# A two-helix minibinder against a RelE/ParE family toxin

A tyrosine on one of the target's loops lies within reach of both helices of an 86-residue minibinder. The target is a type II toxin-antitoxin system RelE/ParE family toxin from Pseudomonadaceae, and the sequence used may be a single domain of it. Every structure and every verdict on binding here was computed, and none was measured.

Target sequence: MSKSIRLRPEVEAELEAAIDWYEACAPGLGSDFIRAVEASLASIERNPEYYQIVFDTARRALLRRFPYALIYSIEPDAIVIVACLHTRQNPDRWQQRVE

Starting binder: MKKKDKKKRKKKLKEVKEIKRFWEELTDLVDELEEVVMEASNKGDISAEDVEIAQDLFDEFYEIAGDFIITLEIFEKILEKLEEEE

That tyrosine is the target's Y50. Beyond it the site runs across the target's arginines R60, R64, R65 and R88 to a largely nonpolar patch around Y22, L29 and F66. Each variant carried substitutions in the binder and was compared with the working design, the best one found up to that point.

## The Y50 loop and the length of helix 2

With M38V and Q55Y installed, the binder was predicted to be far inferior. On helix 1, M38 had rested against the target's Y50 and Y51. On helix 2, Q55 had lain against the target's Y50 and Q52 and hydrogen-bonded to the Y50 backbone. Valine lacks methionine's reach, and tyrosine cannot put a polar group where glutamine does, so either could have disturbed this corner. The variant could not be placed reliably on the target, and the starting binder remained the working design.

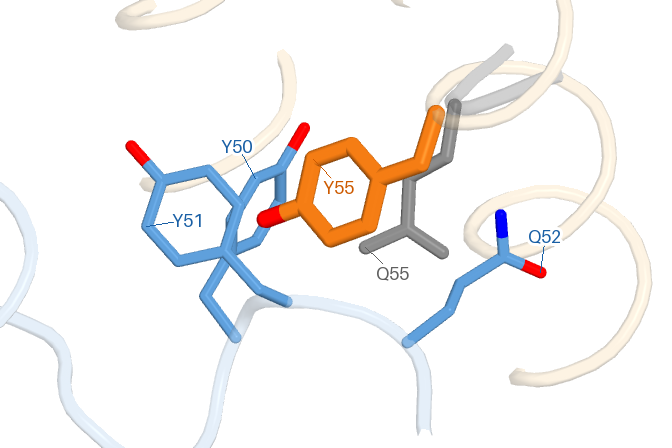
Q55Y, with the variant laid onto the earlier design's pose, showing the old side chain in gray, the new one in orange and the target's Y50, Y51 and Q52 in blue. Throughout, dashed lines are the polar contacts of just the one model drawn; some don't hold up in repeat predictions, and the text doesn't count them.

Introduced together, Q55I and I69A gave a predicted affinity that was severely compromised. Isoleucine at 55 has no polar group to offer the target's Y50 backbone, and alanine removed most of the side chain that had leaned on the target's R65. Again there was no trustworthy pose, and the pair was dropped. Both variants so far had replaced Q55, which cast suspicion on that change without isolating it.

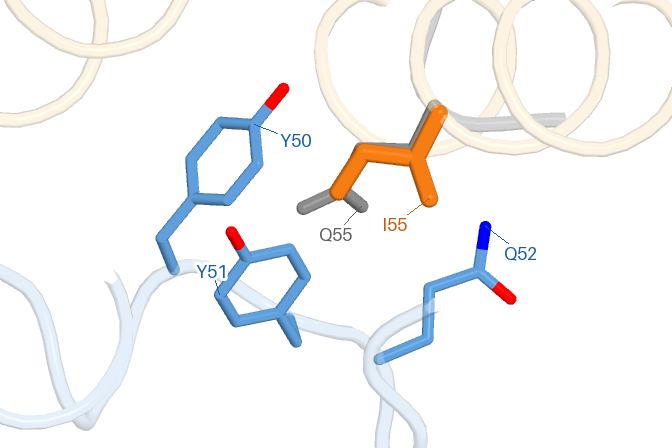
Q55I beside the target's Y50, Y51 and Q52.

V51L and I70V appeared to leave the modelled affinity higher. Binder position 51 only grazed the target's Y50, as either valine or leucine. The binder's I70 had sat against the target's Y22, L29 and F66, and the shorter valine kept the two aromatic rings while letting go of L29. A smaller side chain may have let the helix settle more comfortably, but the contacts offered no clear explanation. Both substitutions entered the working design.

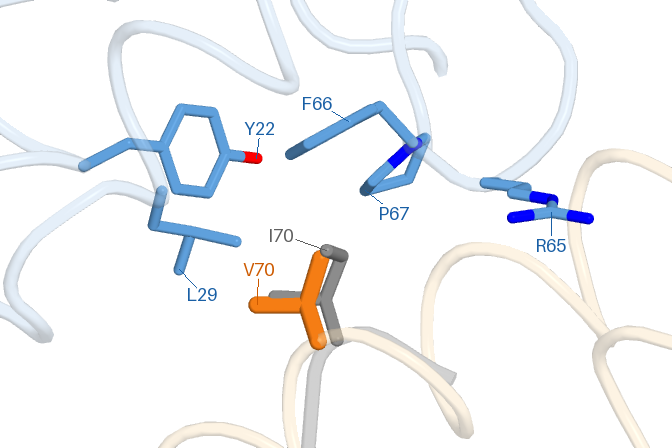
I70V among the target's Y22, L29, R65, F66 and P67.

Carrying V37A and L51F, the binder came out much weaker in the prediction. The binder's V37 had brushed the target's Y50, and alanine fell out of reach, while F51 pressed on that ring more fully than leucine had. Meanwhile the binder's Q55 stopped packing against Y50, and its N42 lost a hydrogen bond to the target's N47. The added bulk, the lost support at 37, or both may have unsettled the neighbors. Neither substitution was kept.

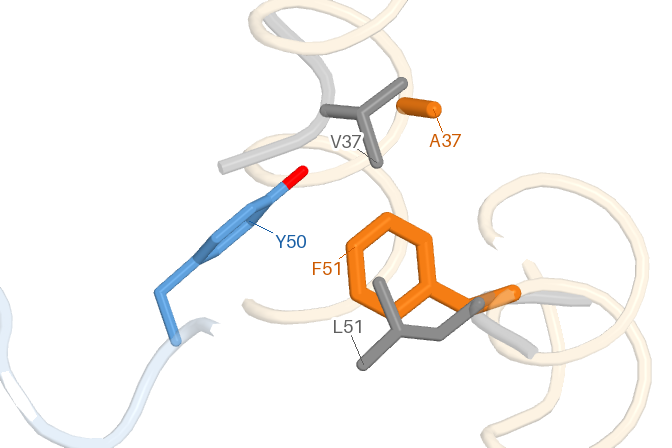
L51F and V37A around the target's Y50.

Introducing D67E and K77H gave an improved predicted affinity. The binder's D67 had touched the target's P67 and formed a salt bridge with its R88. Glutamate, one carbon longer, kept both and also reached the target's H86 with a hydrogen bond. The binder's K77 had lain along the target's C25, A26 and P27 and hydrogen-bonded to the backbone of A24 and C25, whereas histidine simply rested on A26 and P27. The new bond to H86 was a plausible contributor, though this variant could not divide the credit. Both were carried forward.

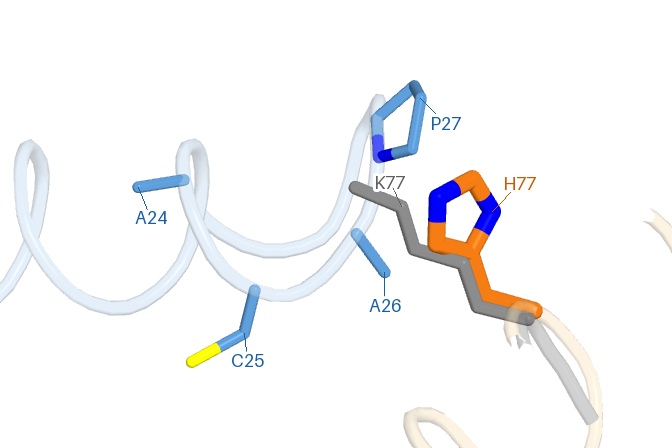
K77H beside the target's A24, C25, A26 and P27.

## Helix 1 and the arginine-rich middle of the site

K10R and L26A seemed to leave the predicted affinity where it was. Neither of these helix 1 positions held a lasting contact with the target before or after, so the interface presumably had little to respond to. The working design stayed as it was.

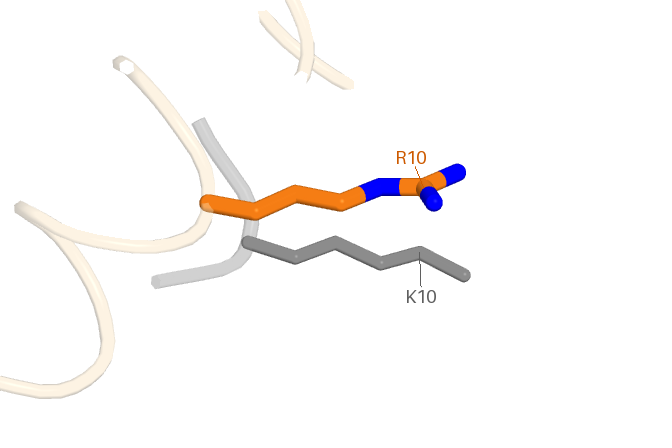
K10R, with no target residue near enough to be drawn.

With E24K and I69Q in place, the binder was modelled as inferior. The binder's E24 and I69 had both lain against the target's R65. Glutamine at 69 stayed in touch, but lysine at 24 did not, as might be expected of a positive charge facing an arginine. Glutamine is also a more polar partner than isoleucine for the hydrocarbon stem of that arginine. Either change could have contributed, and both were discarded.

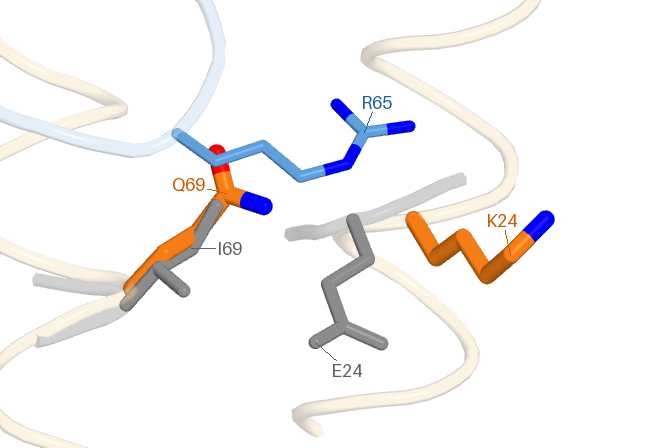
I69Q and E24K near the target's R65.

Made on its own, D56N conserved the computed affinity. The binder's D56 had hydrogen-bonded to the target's Q52, and asparagine did the same. A neutral partner such as glutamine can pair with either an amide or a carboxylate, so the charge was apparently dispensable. With nothing gained, D56 was retained.

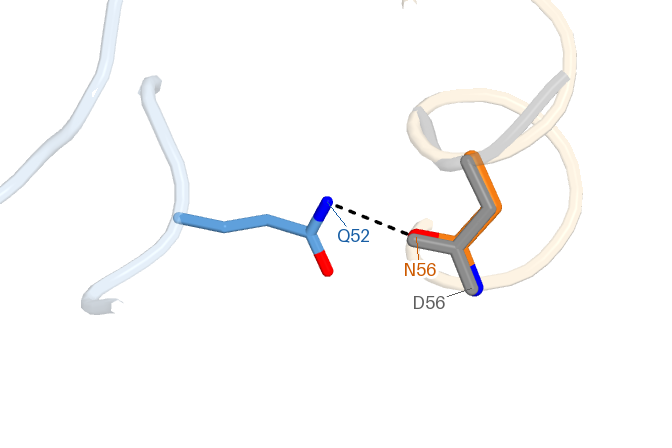
D56N next to the target's Q52.

E24W and I69E appeared to leave the predicted affinity far lower. Both new side chains still lay against the target's R65, and E69 even added a salt bridge to it, but the binder's T27 lost its contact with the target's R64. Tryptophan's bulk, or a charge in place of a nonpolar side chain at 69, may have shifted the fit around these arginines. A new salt bridge was evidently no guarantee of a gain, and the pair was set aside.

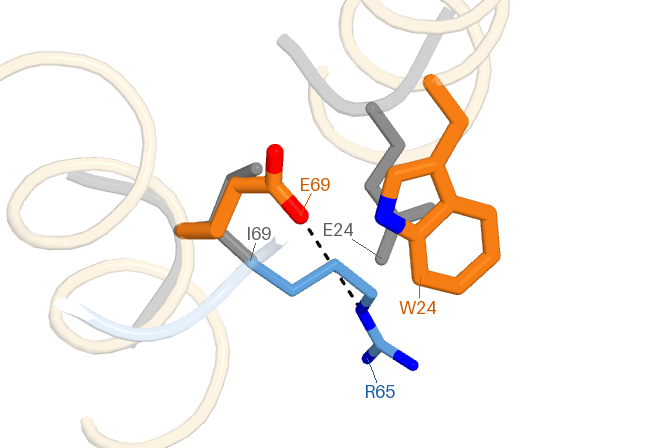
I69E and E24W around the target's R65.

With E34L alone, the binder was predicted to be markedly inferior. The binder's E34 had linked two parts of the target, packing against and hydrogen-bonding to Y50 while forming a salt bridge with R64. Leucine could make neither polar interaction and merely skimmed Y50. The effects spread, as the binder's Y62 lost its hydrogen bond to R64 and its M38 traded the target's Y51 for N47. The glutamate therefore seemed to organize its surroundings as well as make its own contacts, and it stayed.

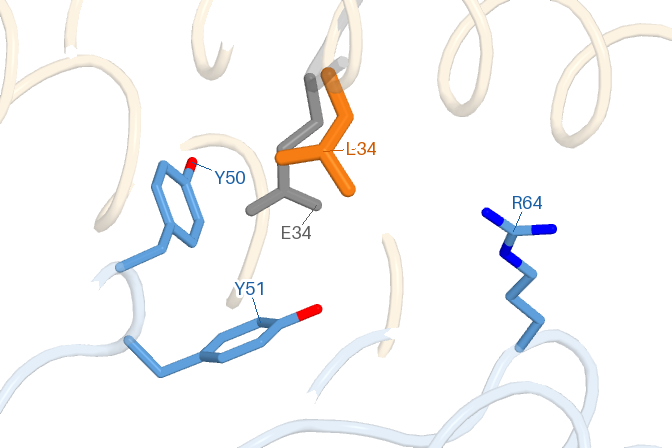
E34L among the target's Y50, Y51 and R64.

The substitution D59N gave a modelled affinity that was essentially unchanged. The binder's D59 had formed a salt bridge with the target's R60 and packed against its L62. Asparagine kept the packing and exchanged the salt bridge for a hydrogen bond to the target's Q52. The new bond may have made up for the old, or the salt bridge may have been worth little. The working design kept D59.

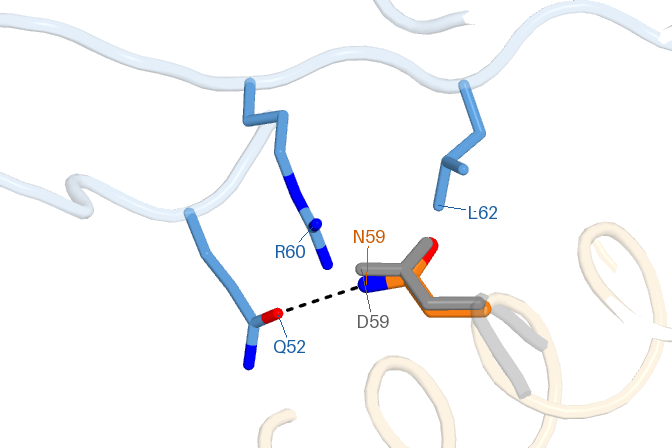
D59N with the target's Q52, R60 and L62.

D28N and E67Y seemed to lower the predicted affinity. Asparagine at 28 gave up a salt bridge with the target's R65, and the binder's nearby D31 stopped packing against the target's R64. Tyrosine at 67 spread over the target's P67, H86 and R88 and hydrogen-bonded to T87 and R88, but lost glutamate's salt bridge to R88 and its hydrogen bond to H86. Each substitution removed a negative charge facing an arginine, which the broader contact apparently did not repay. Neither was adopted.

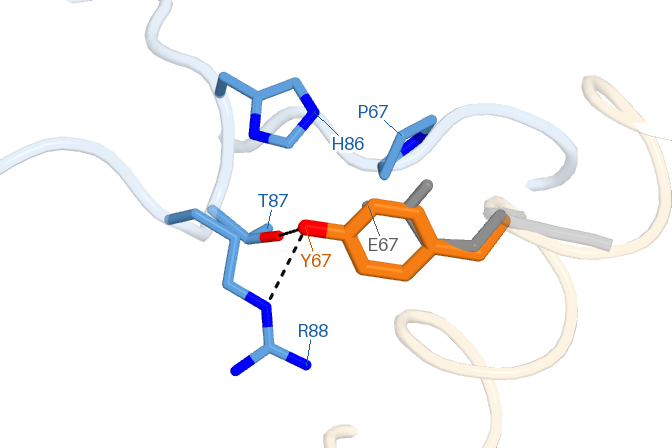
E67Y against the target's P67, H86, T87 and R88.

Once G66F was installed, the binder was computed to be far weaker. The binder's G66 had only lightly touched the target's R65, F66 and P67, whereas phenylalanine pressed against the whole target stretch from L63 to F66. The binder's V70 gained contact with P67 and its E73 a salt bridge to R65, but on helix 1, E24, T27 and D28 all lost their hold on R64 or R65. The ring probably acted as a wedge where glycine had allowed a close approach. Glycine was retained.

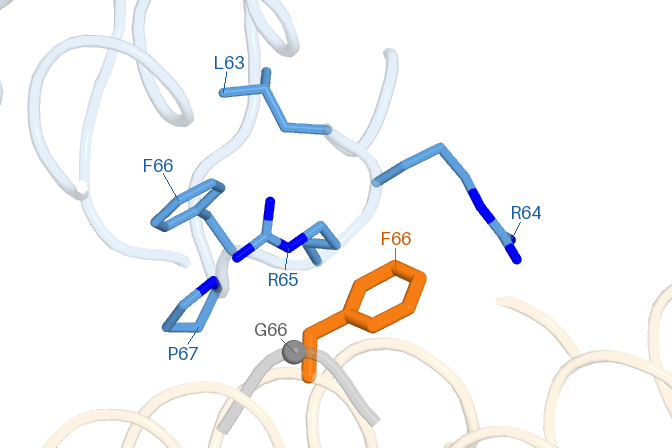
G66F against the target's L63, R64, R65, F66 and P67.

## The flanks of the interface

Introduced as a pair, L51R and Q55W gave a sharply reduced predicted affinity. The binder's R51 packed on the target's Y50, and W55 covered the target's Y50, Y51 and Q52, but the hydrogen bond to the Y50 backbone was gone. The binder's M38 also came away from the target's Y51, and its T27 from R64. As with the earlier variants at these positions, crowding around Y50 or loss of the glutamine's bond could explain the result. The pair was rejected.

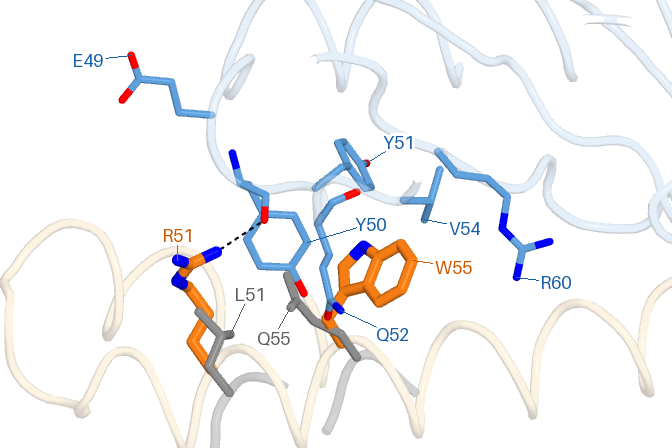
Q55W and L51R near the target's E49, Y50, Y51, Q52, V54 and R60.

N42R and E52K appeared to leave the computed affinity about level. Arginine at 42 hydrogen-bonded to the target's N47, as asparagine had, and binder position 52 only brushed the target's Q52 with either charge. These neutral target residues seemed to tolerate quite different polar neighbors. The working design did not change.

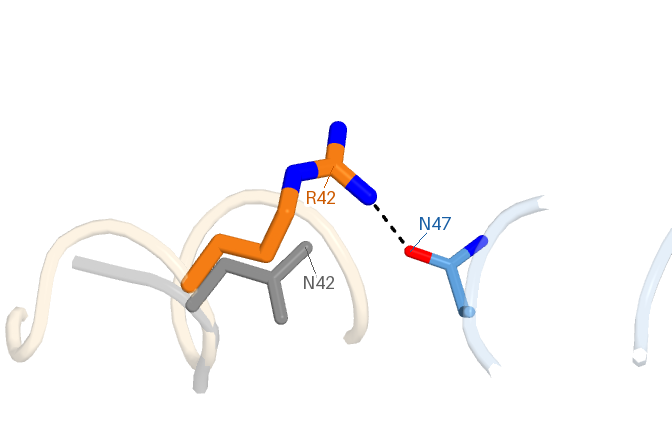
N42R beside the target's N47.

With E73K installed, the binder was predicted to be superior. The binder's E73 had rested on the target's L29 with its negative charge close to that of the target's D32. Lysine kept the contact with L29 and formed a salt bridge with D32. Turning a repulsion into an attraction without giving up packing was the likely source of the gain, and K73 joined the working design.

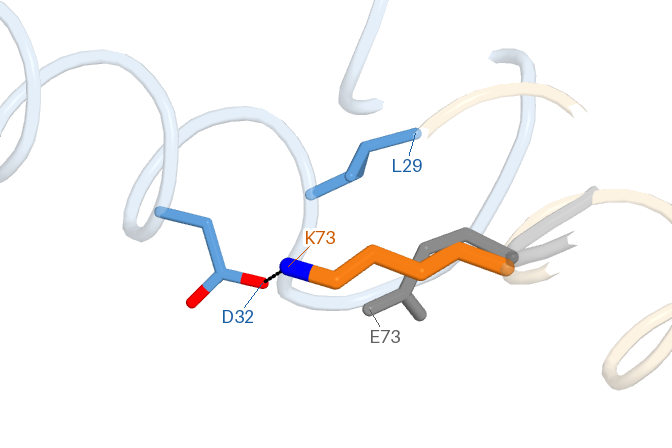
E73K with the target's L29 and D32.

Introduced by itself, E52K left the predicted affinity intact. Lysine, like glutamate, made only glancing contact with the target's Q52. Unlike position 73, this binder position had no close charged partner on the target, which probably explains why reversing its charge mattered so little. E52 stayed.

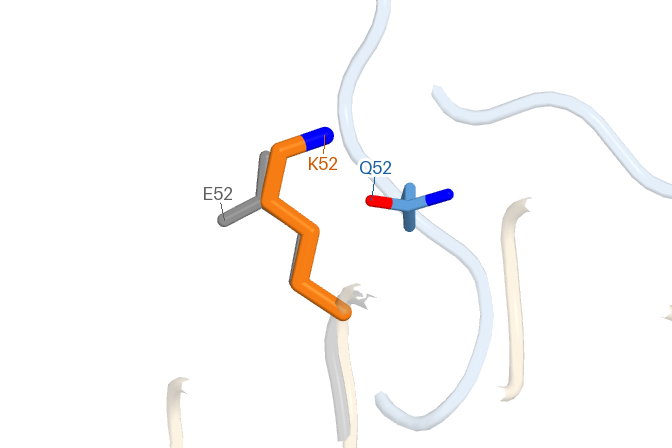
E52K near the target's Q52.

H77K, a return to the starting residue, seemed to leave the modelled affinity lower. Both side chains lay against the target's A26 and P27, so the contacts alone did not explain the difference. A compact ring may suit that small nonpolar surface better than a flexible, charged chain. The result suggested that histidine had contributed to the earlier gain alongside D67E, and H77 was kept.

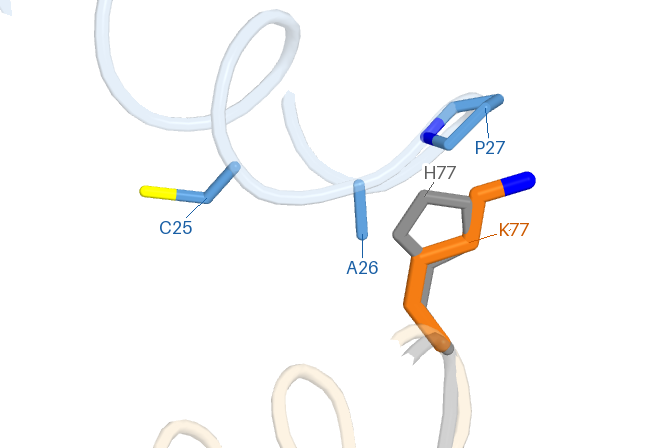
H77K beside the target's C25, A26 and P27.

With R21E, the binder was predicted to be equivalent. Neither arginine nor glutamate at this helix 1 position made a persistent contact with the target, and the extra negative charge brought no evident benefit without a partner. The substitution was not carried forward.

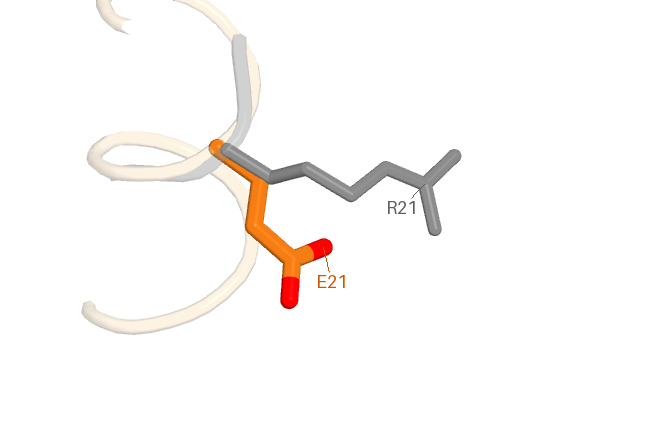
R21E, with no target residue close enough to be shown.

## The whole interface

The best design overall carried V51L, D67E, I70V, E73K and K77H. It was predicted to bind far better than the starting binder, and its interface was modelled with confidence.

Final binder: MKKKDKKKRKKKLKEVKEIKRFWEELTDLVDELEEVVMEASNKGDISAEDLEIAQDLFDEFYEIAGEFIVTLKIFEHILEKLEEEE

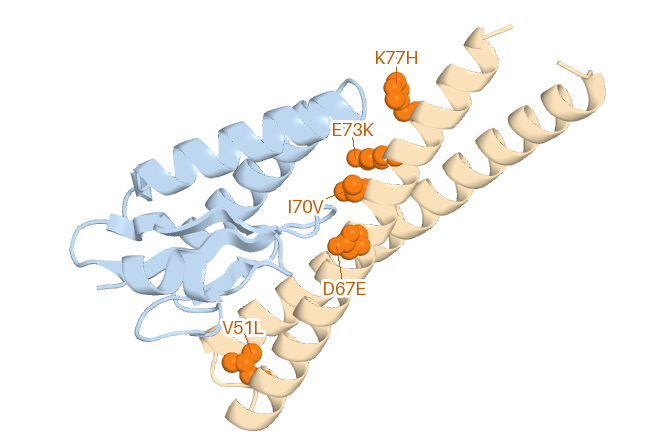
The whole final complex, with the target in pale blue, the binder in pale orange and the side chains that differ from the start as orange spheres.

Around the target's Y50, the predictions favored precise polar contacts. The clearest was the binder's E34, bridging the target's Y50 and R64 with Y62 alongside. They also favored keeping Q55 for its backbone hydrogen bond, M38 for its packing and a modest aliphatic side chain at 51, although these positions were only changed in pairs.

Across the target's arginines, the favored binder was acidic, with E24 and D28 facing R65, D31 facing R64, and E67 reaching H86 and R88. It kept a nonpolar I69 against R65 and a glycine at 66, where there appeared to be little room. Toward the end of helix 2 the preference changed to V70 on the target's Y22 and F66, a positive K73 opposite D32, and H77 on A26 and P27. Binder positions 42, 52, 56 and 59 accepted the other polar residues tried.

The predictions argued against bulky side chains at binder positions 51, 55 and 66, against removing several acids that face the target's arginines, and against a negative charge near its D32. Above all, they favored designs that preserved the neighboring interactions, since a larger side chain often gained contacts of its own while costing the binder others.